# Antibody Fv design against a 2Fe-2S ferredoxin-type protein

The target is a 2Fe-2S ferredoxin-type domain-containing protein from Alteromonadaceae. Its site combines N-terminal strands, the end of a helix and a basic C-terminal tail.

Target sequence: MSQQEGRVIAGGIEVVVDGHHKSILEAYEQAGFTPEFHCREGVCGACRTTLVKGEVEYTQSPLANIPKGQILSCCSKPKGTIEVAELPPFKRKIA

Starting Fv: VH: QITLKESGPTLVKPTQTLTLTCTFSGFSLTTPGIGVSWIRQPPGKALEWLASINSADAKVYNPSLKSRLTVTKDTSKNQVVLTMTNMDPVDTATYYCAREDSTGLDYWGQGTLVTVSS VL: DIQMTQSPSSLSTSVGDRVTITCRASQDVESDVAWYQQKPGKAPKLLIYDASSLQSGVASRFSGSGSGTDFTFTISSLQPEDVATYFCQQLYSPFLTFGQGTKLEIK

Predicted complex (target, then binder):
């Protein structure tokens, strides 16, 4: 069974999100980014980011308020290729 | 012993696409935190970073060149490939690949001079 | 885009002298700065990482300091084999940028 890969693009950066990731946030972490979050479950909204183009699917129903044009990276995956306005800070020192 | 080596054409004509392969040994591009970067240096000039790809398949491109660059990897062959479209004489430079880790670009290939002329 | 402005662009001094090269980042890069040595016809060699940490196998006369936007690279006592061009680089951003280089010569 093949798994559909998604991609998150921000300017000159491309991050693959595949079936091994539980969310966009997890893909960020594996790629060396340090996303902001408090709960990872869509409750607190700390993982909000601006969606410029494309759509996401939510892996669970978010409880946090999601302003128009934003997504919760901690509980969503891209549908195909999406573009976001910014990525979390990048740290090459991955723990 | 970690080594990297660039291969590909040394002479291309304006408008052509350049494809360079970095073949490395002594490390795997499956180790977390490890990546490969492409850097160029015009004769007598400064270093310019072009693109990077890491073990998690995150790709980062120099924003001023993004539309011309593609970087891919083949971890089973220990290779990273850079493609740069629409070459111009100003792109004449020595092209390097280098291993990237948390400290920086710690191992470099010897570089390959690519000349772009009619 | 984070610019790294390096000074001086060239420097000529005597064996045994203390050499100082500076690099200024256009924004706060914490301590995510590396310094490289490049001898003519060769690839660069990493000397200093994290602004002040000496890479393995690098002579102790090389050092680095700084954080934020202002960084300094020092050779405590210049040796003949240190003739090279030196580059700083920030690694704070996913988009790597180098300083323009400092060519070091011996009088």
């Amino acid at each position: 069974m093949s798994q559909q890969e998604g991609r998150v693009i921000a300017g000159g950066i491309e991050v693959v999100v595949d079936g091994h990731h539980k969310s966009i946030l997890e893909a960020y972490e594996q790629a060396g980014f340090t996303p902001e979050f408090h709960c990872r479950e869509g409750v607190c909204g700390a993982c909000r980011t601006t969606l410029v183009k494309g759509e996401v699917e939510y892996t669970q129903s978010p409880l946090a308020n999601i302003p128009k044009g934003q997504i919760l990276s901690c509980c969503s995956k891209p549908k195909g290729t999406i573009e976001v306005a910014e990525l979390p800070p990048f740290k090459r020192k991955i723990a | 012993q970690i080594t990297l080596k660039e291969s590909g054409p040394t002479l291309v004509k304006p408008t052509q696409t350049l494809t360079l392969t970095c073949t490395f040994s002594g490390f795997s591009l499956t180790t977390p935190g490890i990546g490969v970067s492409w850097i160029r240096q015009p004769p007598g000039k400064a270093l310019e970073w072009l693109a990077s790809i890491n073990s998690a398949d995150a790709k980062v491109y120099n924003p001023s060149l993004k539309s011309r660059l593609t970087v891919t990897k083949d971890t089973s062959k220990n290779q990273v490939v850079l493609t740069m479209t629409n070459m111009d004489p100003v792109d004449t430079a020595t092209y390097y690949c280098a291993r990237e880790d948390s400290t920086g670009l710690d191992y470099w290939g010897q570089g390959t001079l690519v000349t772009v002329s009619s | 885009d984070i610019q790294m402005t390096q000074s001086p662009s060239s420097l000529s001094t005597s064996v045994g002298d203390r050499v100082t090269i500076t690099c200024r980042a256009s924004q706060d890069v914490e301590s995510d700065v590396a310094w490289y040595q490049q001898k003519p016809g060769k690839a660069p060699k990493l000397l200093i990482y994290d602004a002040s940490s000496l890479q393995s196998g690098v002579a102790s006369r090389f050092s680095g300091s700084g954080s934020g936007t202002d960084f300094t690279f020092t050779i405590s006592s210049l040796q003949p084999e240190d003739v090279a061009t030196y580059f700083c680089q920030q690694l704070y951003s996913p988009f790597l940028t180098f300083g323009q280089g400092t060519k070091l010569e011996i009088k």

Binder residues are marked HC (heavy chain) or LC (light chain), and unmarked residues belong to the target. Numbering is sequential along each chain. All structures and binding outcomes here are computed, not measured. Each step is compared with the reference, the best design up to that point.

## The CDR3 loops at R92

Step 1. With HC E100Y, the binder is predicted to hold the target far less avidly. The glutamate forms a salt bridge with R92, whereas the tyrosine cannot be placed reliably. Losing that charge pair is the likely cost, and the change is dropped.

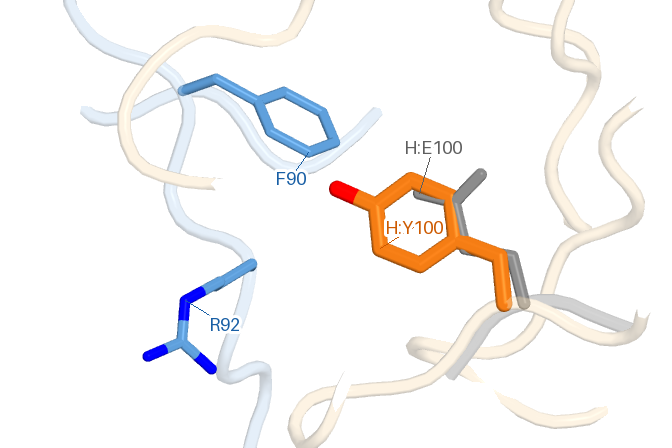
HC E100Y near F90 and R92, with the old side chain gray, the new one orange and target residues blue. The close-ups each come from a single predicted structure, whose polar contacts are dashed; a bond that most other predictions lack is treated as absent in the text.

Step 2. LC S93D leaves predicted affinity about the same. Either residue hydrogen-bonds to R92 through backbone, which may explain the tolerance. The salt bridge from LC E30 to K91 is lost, and the reference stands.

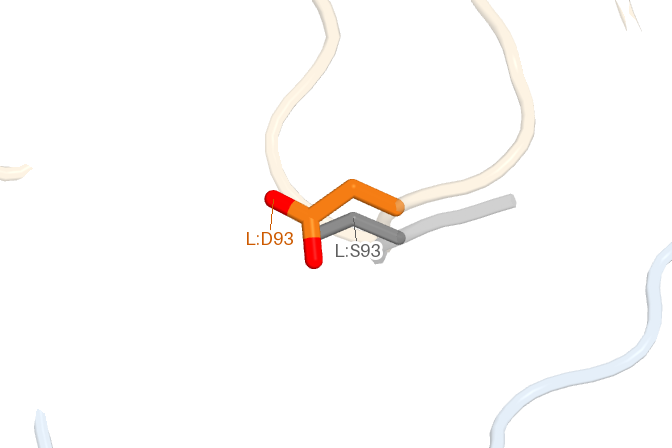
LC S93D, with no target residue near enough to draw.

## The hydrophobic patch and neighboring tail

Step 3. By the model's reckoning, HC A58M gives a stronger binder. Alanine only grazes E14 and A31, while methionine reaches I13, A31, F33 and F90. Its long, flexible side chain probably fills a nonpolar space that alanine leaves open. Although HC K59 stops packing against E14, this becomes the reference.

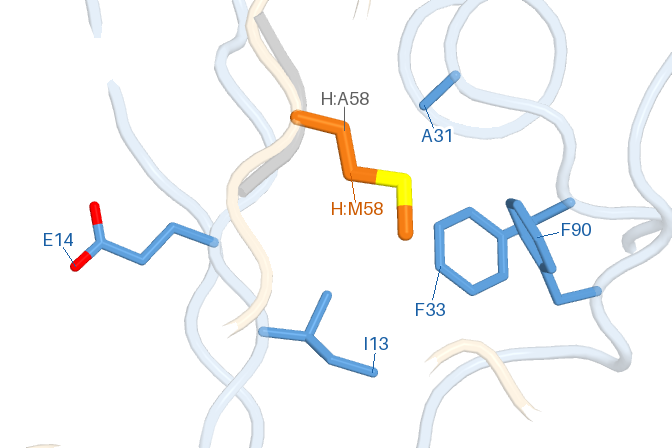
HC A58M among I13, E14, A31, F33 and F90.

Step 4. Following HC S102T, the target is expected to be bound about as well as before. Serine lies against R92, K93 and I94, threonine against K93 alone. LC D32 gains a salt bridge to K93 as LC E30 loses its bridge to K91, possibly an even trade. The change is not kept.

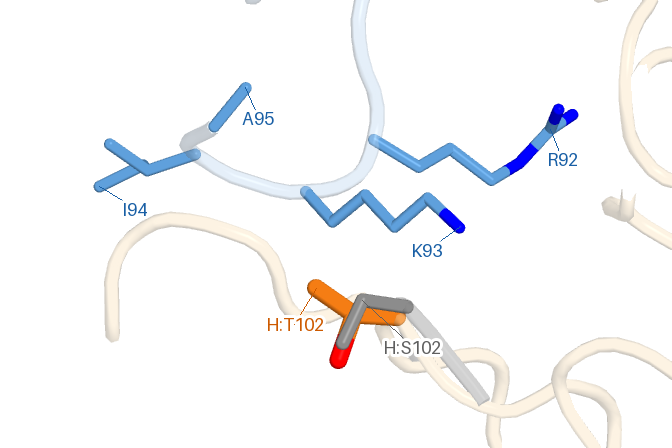
HC S102T beside R92, K93, I94 and A95.

Step 5. The computed affinity of LC P94E comes out far behind the reference. Both residues contact I13 and F90, so the partners alone do not explain the drop. Plausibly, a charge is costly against these nonpolar side chains, and the loop misses proline's rigidity. Proline stays.

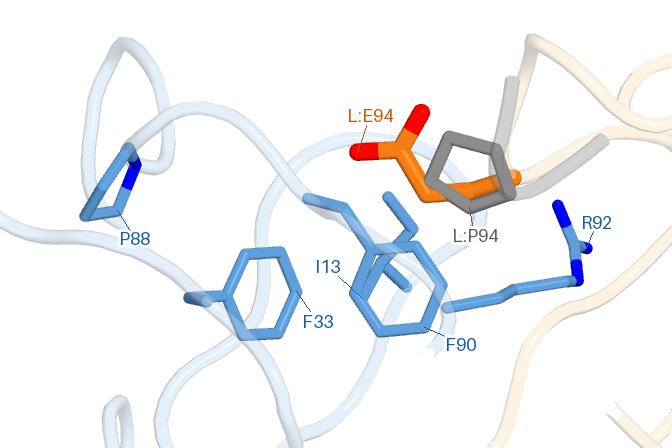
LC P94E with I13, F33, P88, F90 and R92.

Step 6. With LC F95Q, the modelled binder holds the target much as before. Phenylalanine touches G12 and I13; glutamine keeps I13, and LC P94 picks up F33. The aromatic ring seems dispensable, but the reference is unchanged.

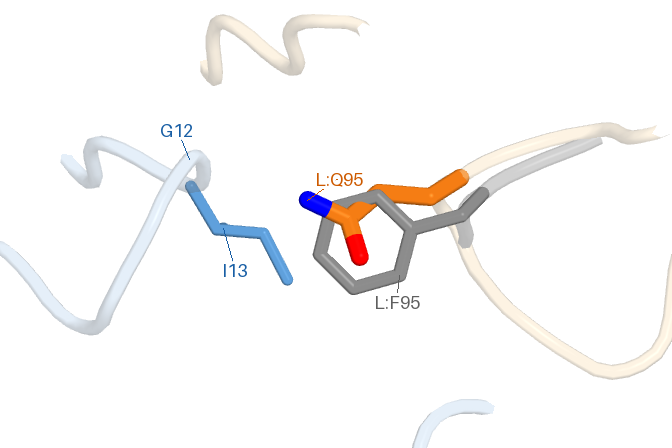
LC F95Q next to G12 and I13.

Step 7. HC V60Y sharply worsens predicted affinity. Valine touches I13, and tyrosine extends to F90 and R92 as well. Other contacts appear, including a hydrogen bond from HC S52 to R92, but HC N54 and HC A56 let go of A31, and HC M58 leaves I13. The bulky ring may shift the loop out of a better fit, and valine is retained.

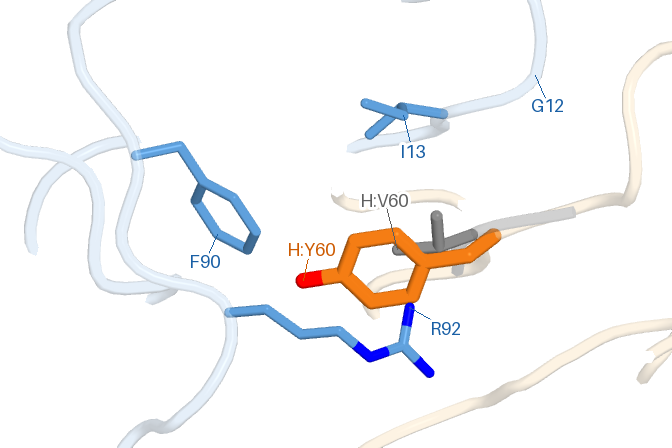
HC V60Y with G12, I13, F90 and R92.

Step 8. The model rates HC S102G about as good a binder as the reference. Glycine gives up most of serine's contact with the tail, and LC E30 loses K91. In possible compensation, HC E100 packs against R92 and LC P94 gains a backbone hydrogen bond to it. The reference stands.

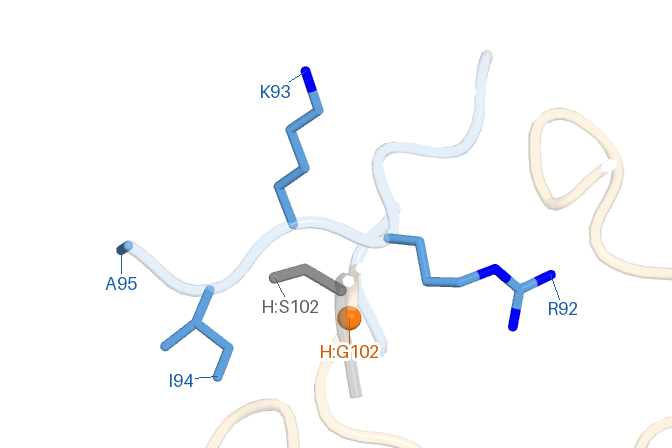
HC S102G beside R92, K93, I94 and A95.

## CDR-H2 along the strands and helix

Step 9. Following HC Y61V + LC D32G, the target is expected to be bound less well. Valine keeps the backbone hydrogen bond with G12 but packs against G12, where tyrosine lay against E14. LC position 32 has no steady contact in either form, though nearby LC E30 loses its salt bridge to K91. Neither change can be blamed alone, and both are dropped.

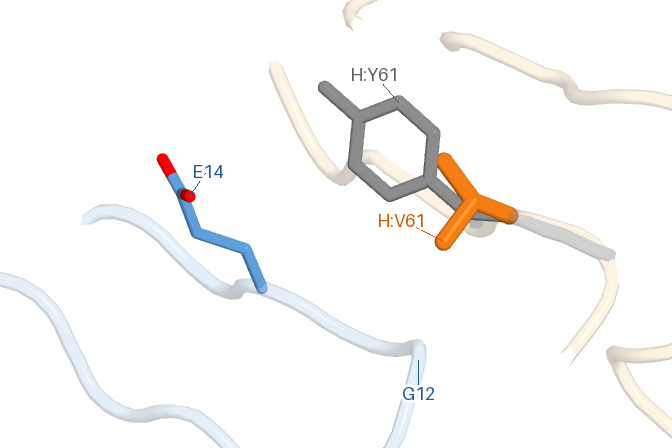
HC Y61V near G12 and E14.

Step 10. The predicted affinity of HC A56L comes out ahead. Leucine meets the same helix residues as alanine, Q30 and A31, perhaps covering them more fully. HC D57 also trades its contact with V16 for a salt bridge to R7, and HC K59 and HC Y61 settle against E14 and G12. These gains appear to outweigh the lost contacts of HC N54 with A31 and HC M58 with I13. This is the new reference.

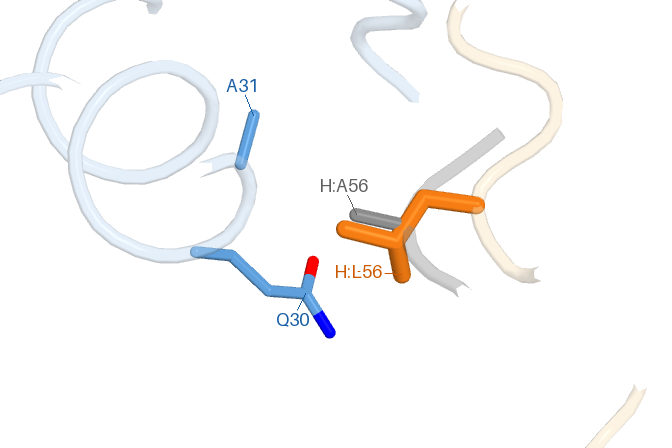
HC A56L against Q30 and A31.

## CDR-H1 and CDR-H3 at the tail

Step 11. With HC G33Y + HC S102G, the binder is predicted to hold the target more avidly. Where glycine had no steady contact, HC Y33 hydrogen-bonds to the Q30 backbone and rests against K93 and A95. HC G102 largely gives up I94, while HC D101 gains a backbone hydrogen bond with A95, HC I34 reaches A95 and HC M58 contacts F90. Glycine may give the tail room to settle. It was neutral on an earlier reference, however, and tyrosine is not added alone, so the credit goes to the pair. Both carry forward.

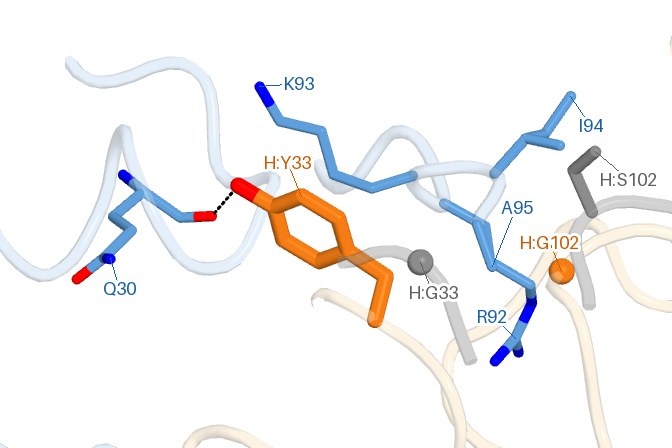
HC G33Y + HC S102G with Q30, R92, K93, I94 and A95.

Step 12. HC Y33G + LC L91D lowers predicted affinity. The tyrosine's contacts disappear, aspartate lacks leucine's backbone hydrogen bond to R92, and HC I34, HC D101 and HC T103 release the end of the tail. New contacts to R92 elsewhere evidently do not compensate. The two effects are not separated, and neither change is kept.

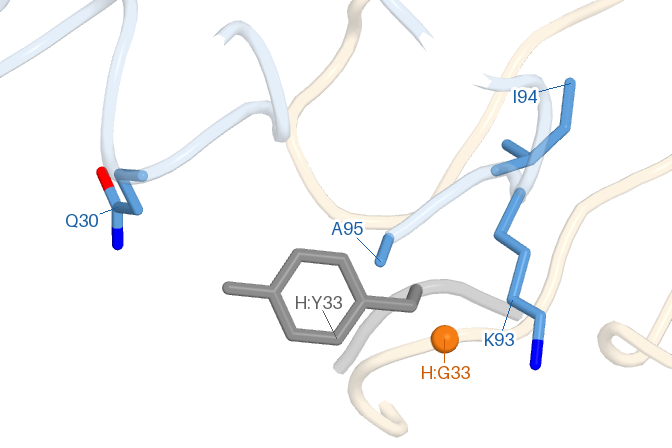
HC Y33G with Q30, K93, I94 and A95.

Step 13. By the model's reckoning, HC I34L + HC G102L is a weaker binder. HC L102 presses on R92 and I94, which glycine only brushes, but HC L34 and HC D101 lose A95, and HC T103 loses I94. Bulk at HC position 102 may displace the tail, though it is not tested alone. The reference stands.

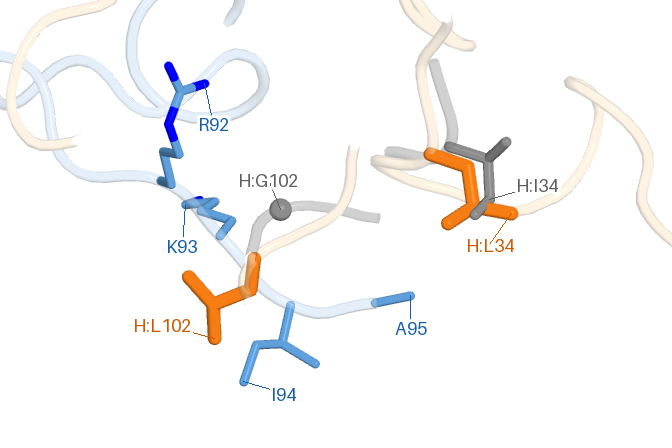
HC I34L + HC G102L around R92, K93, I94 and A95.

Step 14. Following HC Y33G + HC I34L, predicted binding is about level with the reference. Glycine loses the bond to Q30 and scarcely reaches K93 and A95, while leucine keeps the A95 contact. The tyrosine thus seems unnecessary in this setting, which points, without proof, to LC L91D and HC G102L in the previous two losses. The pair is not adopted.

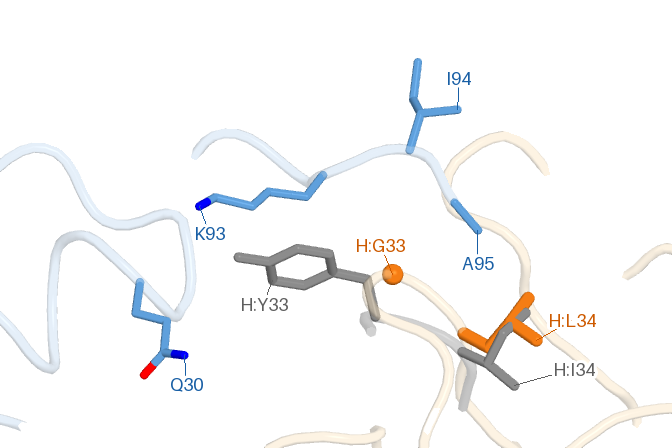
HC Y33G + HC I34L with Q30, K93, I94 and A95.

Step 15. The computed affinity of HC Y33F comes out about even. Phenylalanine lacks the hydroxyl to bond with Q30 but lies along K93, I94 and A95, suggesting that the hydrogen bond adds little. Tyrosine stays.

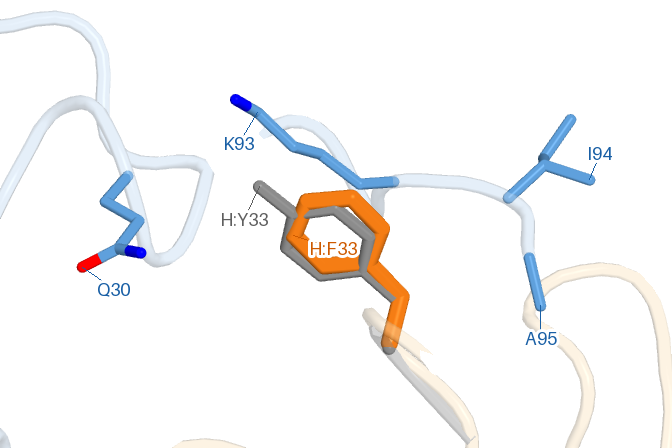
HC Y33F with Q30, K93, I94 and A95.

## The whole interface

The best design carries HC G33Y + HC A56L + HC A58M + HC S102G. It is predicted to bind far better than the start, and its interface is modelled with confidence.

Final Fv: VH: QITLKESGPTLVKPTQTLTLTCTFSGFSLTTPYIGVSWIRQPPGKALEWLASINSLDMKVYNPSLKSRLTVTKDTSKNQVVLTMTNMDPVDTATYYCAREDGTGLDYWGQGTLVTVSS VL: DIQMTQSPSSLSTSVGDRVTITCRASQDVESDVAWYQQKPGKAPKLLIYDASSLQSGVASRFSGSGSGTDFTFTISSLQPEDVATYFCQQLYSPFLTFGQGTKLEIK

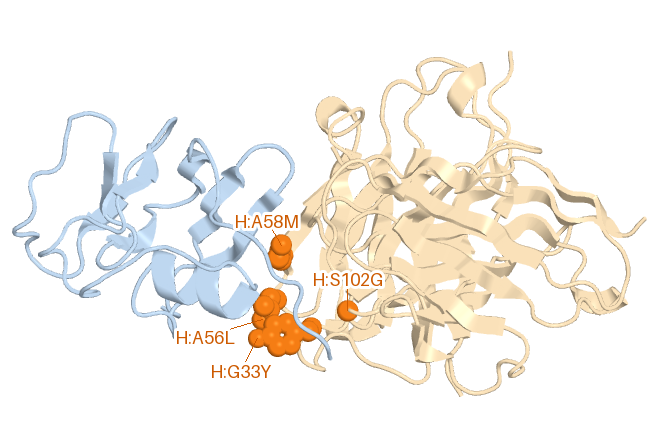
The final complex, with the target pale blue, the binder pale orange and side chains that differ from the start as orange spheres.

The predictions favor nonpolar coverage of the hydrophobic patch and helix: methionine at HC 58 against F33 and F90, leucine at HC 56 against Q30, and proline at LC 94 against I13 and F90. Backbone hydrogen bonds from HC K59 and HC Y61 hold E14 and G12. At the basic tail, the predictions favor glutamate at HC 100 to pair with R92, and glycine at HC 102 together with tyrosine or phenylalanine at HC 33, although the ring is not always needed.

They disfavor an acid at LC 94, tyrosine at HC 60 or HC 100 and, less certainly, leucine at HC 102 or aspartate at LC 91. A larger side chain seems to help only where the surrounding loop can accommodate it.